Researcher: The target is a carrier domain-containing protein from Actinomycetes: MTSTQSTHSEVFTVVREVVSDILPEVTDIPGHKHLKDLGADSVDRVEIILALMDHFGVQAPMSDFSAVPDVDRLVAFLAERSTR

The starting antibody Fv, numbered sequentially along each chain, is: VH: QVQLTESGPGLVAPSQSLSITCTVSGFPFYISELHWVRQPPGKGLEWLVVIMSIGTAHYNSALKSRLSISKDNSKSQVFLKMNSLQTDDTAMYYCARLARMGYWGQGTTLTVSS VL: DIELTQSPATLSVTPGDSVSLSCRASQSVDNLLHWYQQKSHESPRLLIKYASYRLSGIPSRFSGSGSGTDFTLSINSVETEDFGMYFCQQMYSSHKTFGGGTKLEIK

Folding the sequences together gives this model.
Amino acid sequence: MTSTQSTHSEVFTVVREVVSDILPEVTDIPGHKHLKDLGADSVDRVEIILALMDHFGVQAPMSDFSAVPDVDRLVAFLAERSTR
Amino acid sequence: QVQLTESGPGLVAPSQSLSITCTVSGFPFYISELHWVRQPPGKGLEWLVVIMSIGTAHYNSALKSRLSISKDNSKSQVFLKMNSLQTDDTAMYYCARLARMGYWGQGTTLTVSS
Amino acid sequence: DIELTQSPATLSVTPGDSVSLSCRASQSVDNLLHWYQQKSHESPRLLIKYASYRLSGIPSRFSGSGSGTDFTLSINSVETEDFGMYFCQQMYSSHKTFGGGTKLEIK
């Protein structure tokens, strides 16, 4: 079953769109960087995460995201918990 | 350039139905939640409904039996319907993206009068 | 439903005065409280989100504070363009609620 690879790619596409919407000056979103390293302040990060949880139907406390070190792991976190 | 534009019938008789459309440009529509908010003349803001990016909706419970919302991602449009209009439904109706930057349309006026 | 009570209903001030507008929630909304300005015949304009985060382009004389149930919008040295209505809004629950508003008017 290749659903994990397909799911990762689909989730990353949405993450890129949400990040670009909130941080329009960011044109490249490398998976190895944390959102703060892309220029996201604490409010930007909250808004990105809330939008992604809404989109993927993820129900998790914001604190679960505090240990997520970069975009690749954010994508994996969402893919594992997505109800959509 | 972000733009939300509402269009509707303007004047409607009591007991009829409202259909209004919000057309969106300047932000990625398919990942956005969109809200409808109304404001009766000289009064405050009343939240009506949100349609989430995936198409599910949450309604103001007092109005839920009369409201429905839908969207068309290919046209970047959100549609609000309200049944059984009464004179106290007279208001400015706004389409808005309330999170993030708080984008609002200019609104469309609905007058419900016999 | 979470009720938001704004006070006072009206503030009459002279340009240059500093004012505080209050918004009290019937239950905790954490910091998920936003402030809007609405001038006559205009759409609402978001000033402050998450209780204290001032949006880009909003003058620094606007500031927000509070968490939980008690929130304040402060305007230091009111200018003539600041007169209008101010609404608070909570984004904590799925039923988004607005306060009844505070009118800021010239004395």

Modeller: Every structure and outcome here is a computed prediction, with no binding measurements behind it.

Researcher: The first trial is heavy-chain E33→S, at a glutamate with no steady target contact. Which is predicted to bind more tightly, variant or starting design?

Modeller: They look equivalent, so the starting design remains the incumbent. The serine hydrogen-bonds to target D54 and heavy-chain S53 meets target H55, but light-chain Y53 loses its hydrogen bond to target D41, perhaps offsetting those gains.

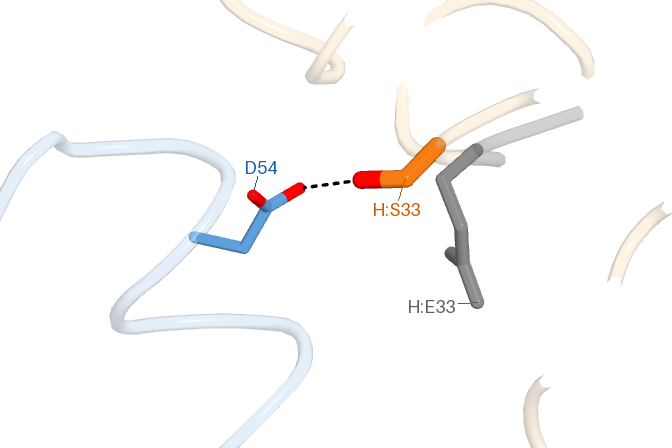
Heavy-chain E33→S, with the old side chain gray, the new one orange and target D54 blue. Throughout, dashed lines are the polar contacts of just the one model drawn; the text counts only contacts that most of the models share.

Researcher: Heavy-chain I54 rests against target H55 and R84, heavy-chain R97 salt-bridges target D21, and light-chain Y50 touches target V43 and hydrogen-bonds to E47. What does heavy-chain I54→D/R97→G with light-chain Y50→V do?

Modeller: It greatly weakens predicted binding, leaving no reliable pose. Shortening three contact residues may remove too much interface, though their effects cannot be separated.

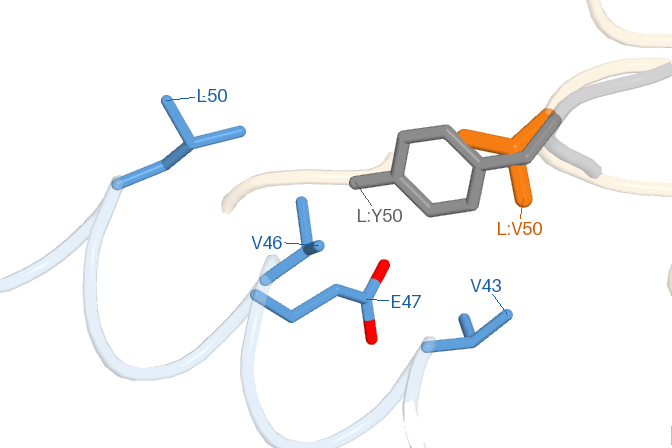
Light-chain Y50→V, overlaid on the earlier pose, near target V43, V46, E47 and L50.

Researcher: In heavy-chain E33→S/I54→G/T56→S, only the isoleucine starts with steady contacts, to target H55 and R84. Does this variant gain or lose affinity?

Modeller: It gains a great deal of predicted affinity and becomes the incumbent. Heavy-chain S33 hydrogen-bonds to target D54, while heavy-chain S56 and the G54 backbone hydrogen-bond to target R84. The first trial's other contact changes recur. Since E33→S alone is neutral, the other mutations probably matter, perhaps by letting the loop settle closer.

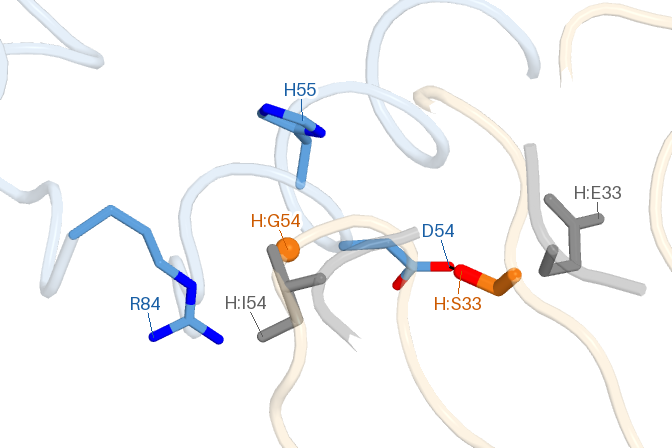
Heavy-chain E33→S/I54→G with target D54, H55 and R84.

Researcher: Would heavy-chain M52→L/A57→T with light-chain H95→V strengthen the grip? Only the methionine has a steady contact, against target D54.

Modeller: Yes, modelled binding strengthens, and all three carry forward. Leucine still lies against target D54 and the other two make no steady contact, so the contacts do not explain the gain.

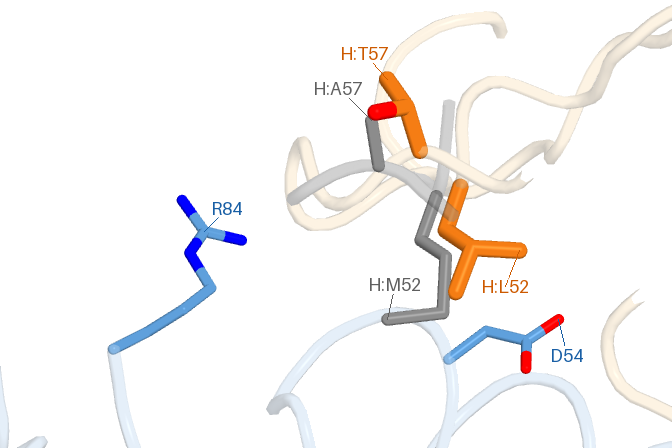
Heavy-chain M52→L/A57→T with target D54 and R84.

Researcher: Heavy-chain P28 touches target D21. Heavy-chain R100 salt-bridges that aspartate and contacts target I22 and E47, while light-chain Y50 covers target V43, V46 and E47. Which binds more tightly, the incumbent or heavy-chain P28→L/R100→Y with light-chain Y50→R?

Modeller: The incumbent, by a wide predicted margin; the variant cannot be placed with confidence. Losing an arginine between two acidic residues and a ring against two valines could both contribute.

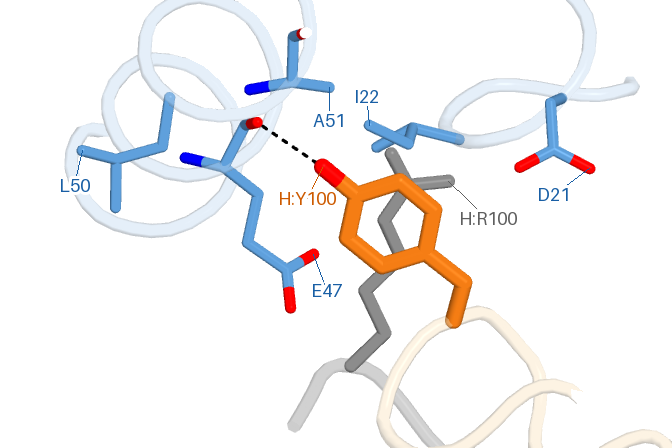
Heavy-chain R100→Y with target D21, I22 and E47.

Researcher: Heavy-chain S33 hydrogen-bonds to target D54, heavy-chain G54 now only grazes target D54, H55 and R84, and light-chain Y53 leans on target V43. What does heavy-chain S33→R/G54→L with light-chain Y53→Q do?

Modeller: Computed binding falls sharply, with no dependable pose. The larger heavy-chain side chains may crowd the surface around target D54.

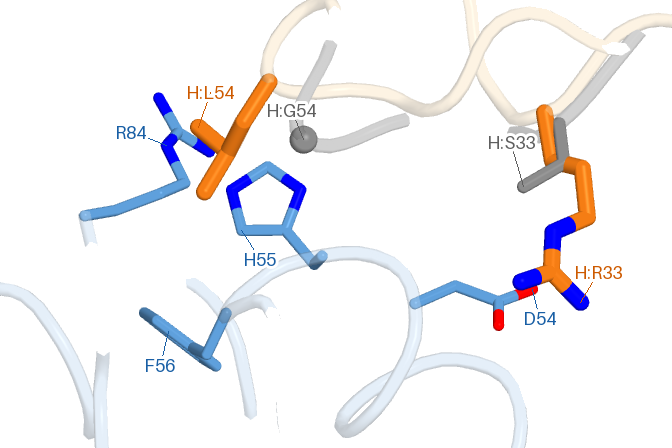
Heavy-chain S33→R/G54→L, overlaid on the earlier pose, near target D54, H55 and R84.

Researcher: Heavy-chain Y30→S/S53→D/R97→L replaces a tyrosine touching target H55, a serine hydrogen-bonded to that histidine's backbone and side chain, and the arginine paired with target D21. Is affinity gained or lost?

Modeller: Much predicted affinity is lost, and no clear binding mode emerges. The contacts around target H55 may be disrupted, and the added negative charge may suit this acidic surface poorly.

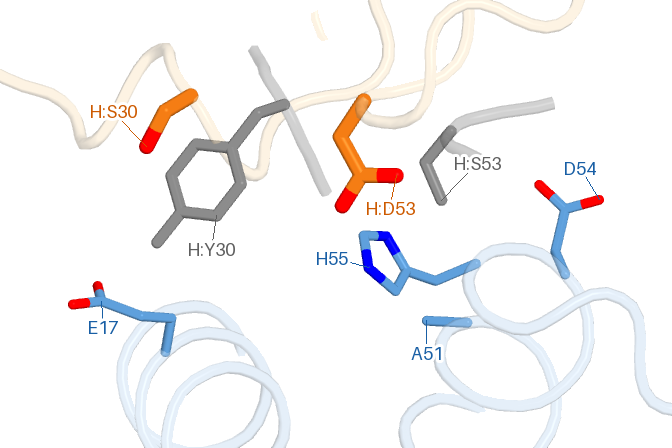
Heavy-chain Y30→S/S53→D with target E17, D54 and H55.

Researcher: Would heavy-chain S53→H with light-chain Y50→W/Y53→A tighten the grip? The serine holds target H55, both tyrosines touch target V43, and light-chain Y50 also meets target V46 and E47.

Modeller: No, the expected grip is far weaker, and the pose is uncertain. Histidine and tryptophan may be too large to preserve the hydrogen bonds of the residues they replace.

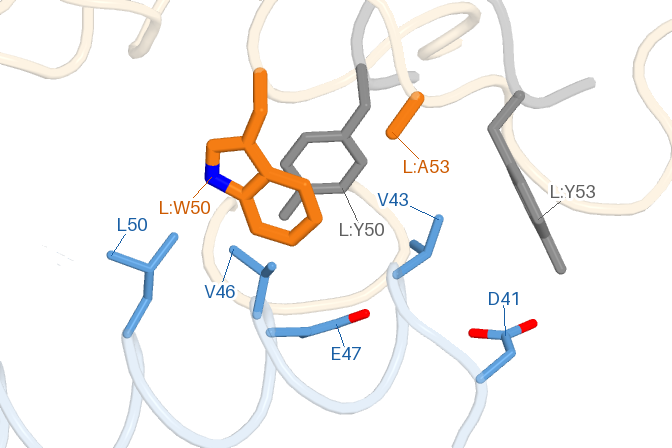
Light-chain Y50→W/Y53→A with target D41, V43, V46 and E47.

Researcher: Heavy-chain R97→S with light-chain Y50→H/Y53→K changes those same tyrosines and removes a salt bridge to target D21. Does variant or incumbent bind more tightly?

Modeller: The incumbent is predicted to be far tighter, and the variant has no trustworthy pose. Light-chain Y50 is a recurring suspect, since its ring and hydroxyl suit a partly hydrophobic, partly acidic patch, but this trial does not isolate it.

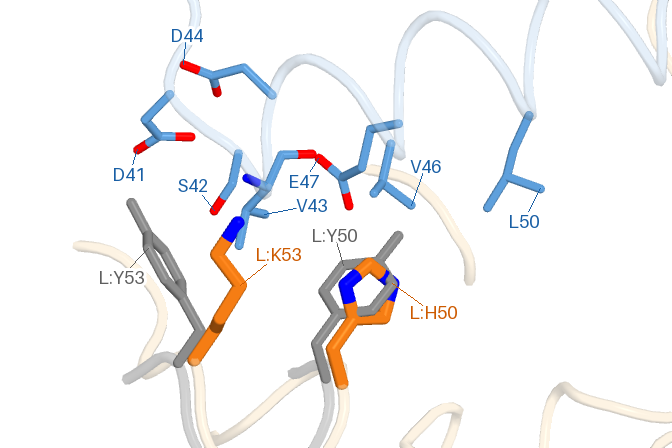
Light-chain Y50→H/Y53→K, overlaid on the earlier pose, near target D41, V43, V46 and E47.

Researcher: Heavy-chain I31 touches target E17, V18 and D21, heavy-chain S33 hydrogen-bonds to target D54, and heavy-chain R97 pairs with target D21. What does I31→T/S33→D/R97→Q do?

Modeller: Predicted binding holds steady, and the incumbent stays. Threonine hydrogen-bonds to target E17 and still touches V18, and heavy-chain P28 also reaches target E17. These gains may offset the new aspartate's like charge beside target D54 and the glutamine's lack of steady contact. The heavy-chain R97 salt bridge appears dispensable here.

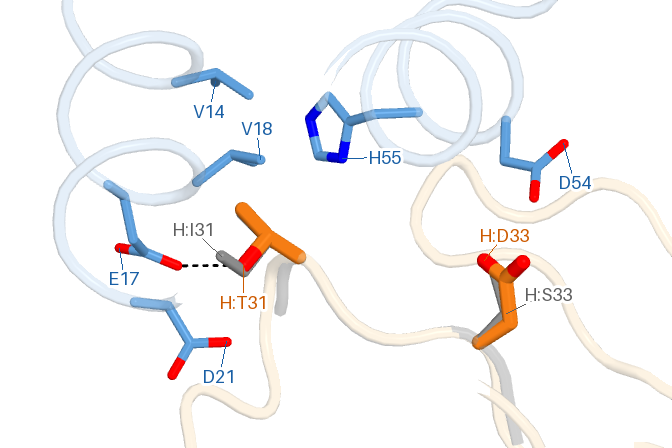
Heavy-chain I31→T/S33→D with target E17, V18, D21 and D54.

Researcher: Light-chain L32 has no steady target contact. Does L32→F gain or lose affinity?

Modeller: It gains predicted affinity and becomes the incumbent. Phenylalanine just brushes target V46 and L50. The larger ring may help cover this hydrophobic patch, although such light contact is only a partial explanation.

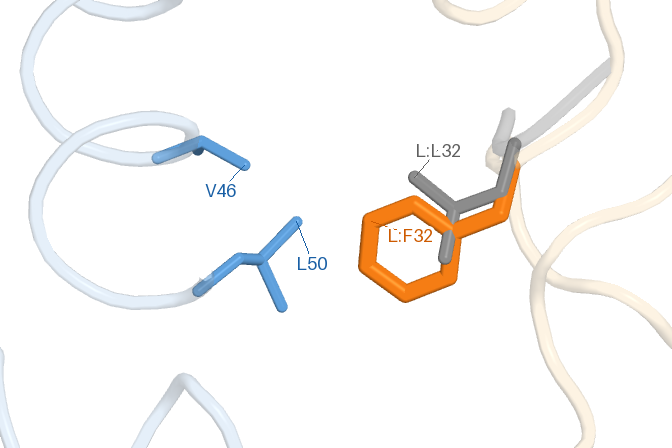
Light-chain L32→F with target V46 and L50.

Researcher: Would light-chain Y53→A, removing the ring that rests on target V43, strengthen the grip?

Modeller: No, modelled binding stays roughly level, and the incumbent remains. Alanine scarcely reaches target V43, while heavy-chain G54 gains a backbone-to-backbone hydrogen bond with target D54. The ring seems to contribute little.

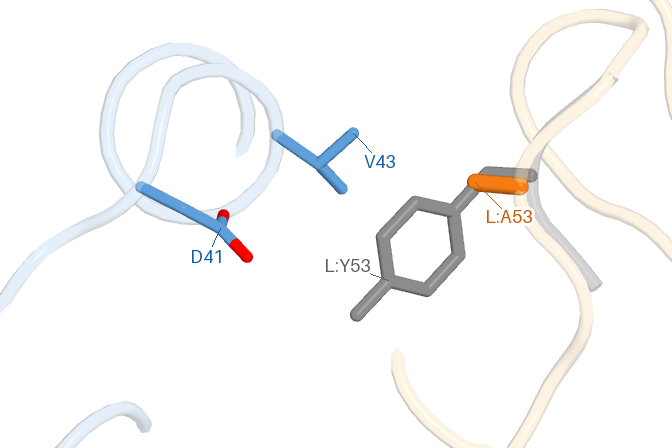
Light-chain Y53→A with target D41 and V43.

Researcher: Heavy-chain Y30 now hydrogen-bonds to target H55, heavy-chain L52 touches target D54, and heavy-chain G54 skims both and target R84. Which binds more tightly, Y30→T/L52→R/G54→Y or the incumbent?

Modeller: The incumbent, by a large computed margin. The arginine salt-bridges target D54, the new tyrosine meets target R84, and light-chain Y53 regains target D41. However, threonine hardly reaches target E17 or H55, heavy-chain S53 loses its bond to the target H55 backbone, and light-chain Y50 leaves target V46. Added bulk may shift the binder, costing more than the new contacts supply.

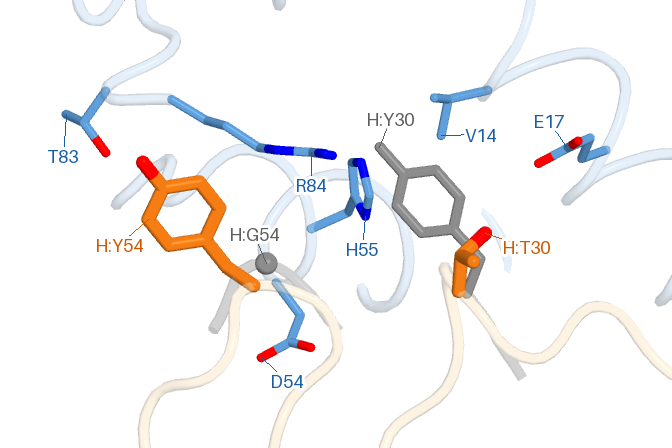
Heavy-chain Y30→T/G54→Y with target E17, D54, H55 and R84.

Researcher: What does heavy-chain L52→I/S53→D/R100→M do? The leucine touches target D54, the serine holds target H55, and the arginine spans target D21, I22 and E47.

Modeller: It weakens predicted binding severely, with no convincing pose. Methionine cannot form the arginine's salt bridge, and the new aspartate may be repelled by target D54.

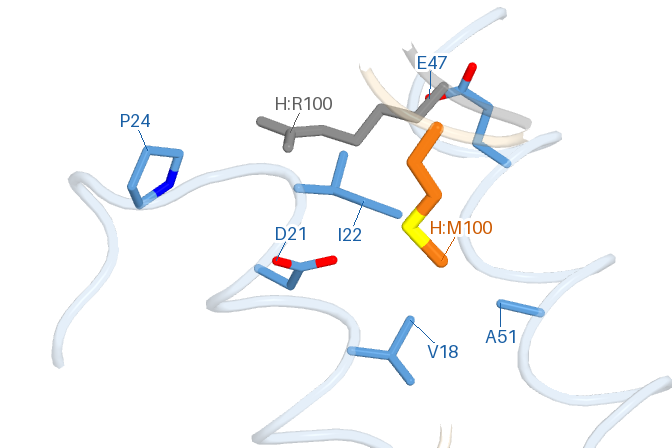
Heavy-chain R100→M with target D21, I22 and E47.

Researcher: Light-chain Y53→K replaces the ring against target V43 with a positive side chain. Does affinity rise or fall?

Modeller: Neither; predicted affinity is conserved, and the incumbent stays. Lysine still touches target V43 and salt-bridges D41, and heavy-chain G54 gains the backbone bond to target D54. The salt bridge may only repay the cost of taking its charges out of water.

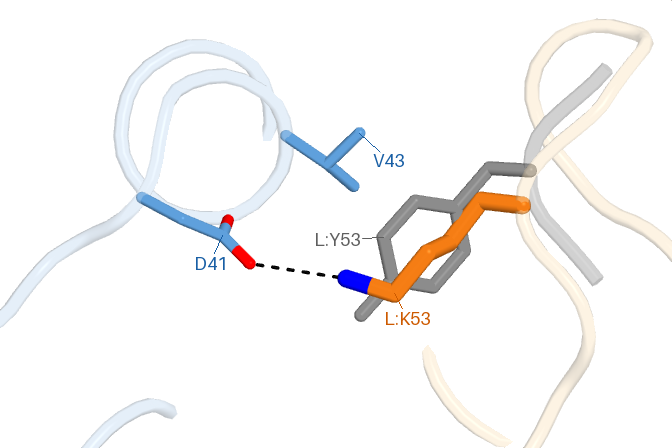
Light-chain Y53→K with target D41 and V43.

Researcher: Would heavy-chain S53→D/R100→E with light-chain Y50→R strengthen the grip? The serine engages target H55, the arginine target D21, I22 and E47, and the tyrosine target V43, V46 and E47.

Modeller: No, the predicted grip is far weaker, and no pose is reliable enough to read contacts from. Glutamate would probably face repulsion from target D21 and E47, though the other mutations may share the blame.

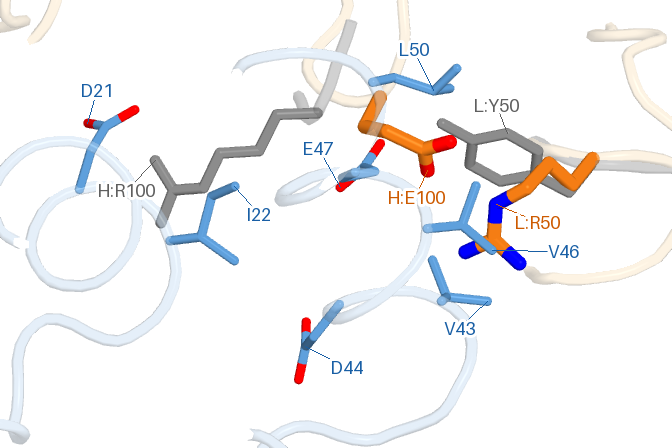
Heavy-chain R100→E and light-chain Y50→R, overlaid on the earlier pose, near target D21, I22, V43 and E47.

Researcher: Which design is best overall?

Modeller: The one carrying heavy-chain E33→S/M52→L/I54→G/T56→S/A57→T and light-chain L32→F/H95→V. It has a confidently modelled interface and far better predicted binding than the start: VH: QVQLTESGPGLVAPSQSLSITCTVSGFPFYISSLHWVRQPPGKGLEWLVVILSGGSTHYNSALKSRLSISKDNSKSQVFLKMNSLQTDDTAMYYCARLARMGYWGQGTTLTVSS VL: DIELTQSPATLSVTPGDSVSLSCRASQSVDNFLHWYQQKSHESPRLLIKYASYRLSGIPSRFSGSGSGTDFTLSINSVETEDFGMYFCQQMYSSVKTFGGGTKLEIK

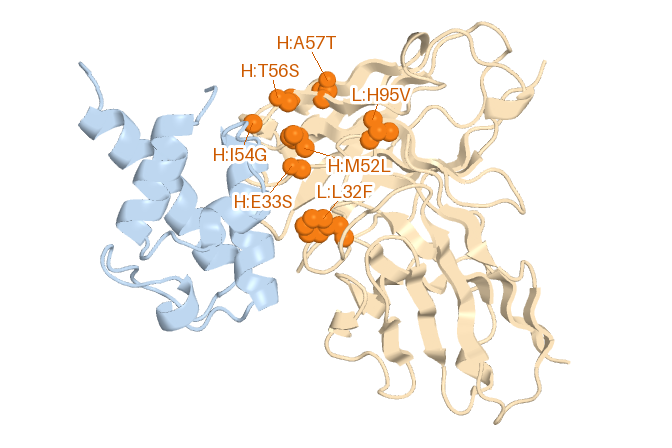
The final complex, with the target pale blue, the binder pale orange and side chains that differ from the start as orange spheres.

Researcher: What does this target want from a binder?

Modeller: The predictions favor positive charge facing target D21 and E47, from heavy-chain R100 and light-chain K49, and aromatic rings near target V43, V46 and L50, from light-chain Y50 and F32. Around target D54 and H55, they favor heavy-chain Y30 and L52, small hydrogen-bonding serines at 33 and 53, and glycine at 54. Heavy-chain P28 and I31 add nonpolar contact along target E17, V18 and D21.

Light-chain position 53 tolerates alanine or lysine, and heavy-chain I31→T/S33→D/R97→Q is tolerated as a set. The predictions discourage bulky replacements at heavy-chain 33 and 54, and replacing heavy-chain S53, heavy-chain R100 or light-chain Y50. Those warnings all rest on combined mutations; only light-chain L32→F shows a predicted gain by itself.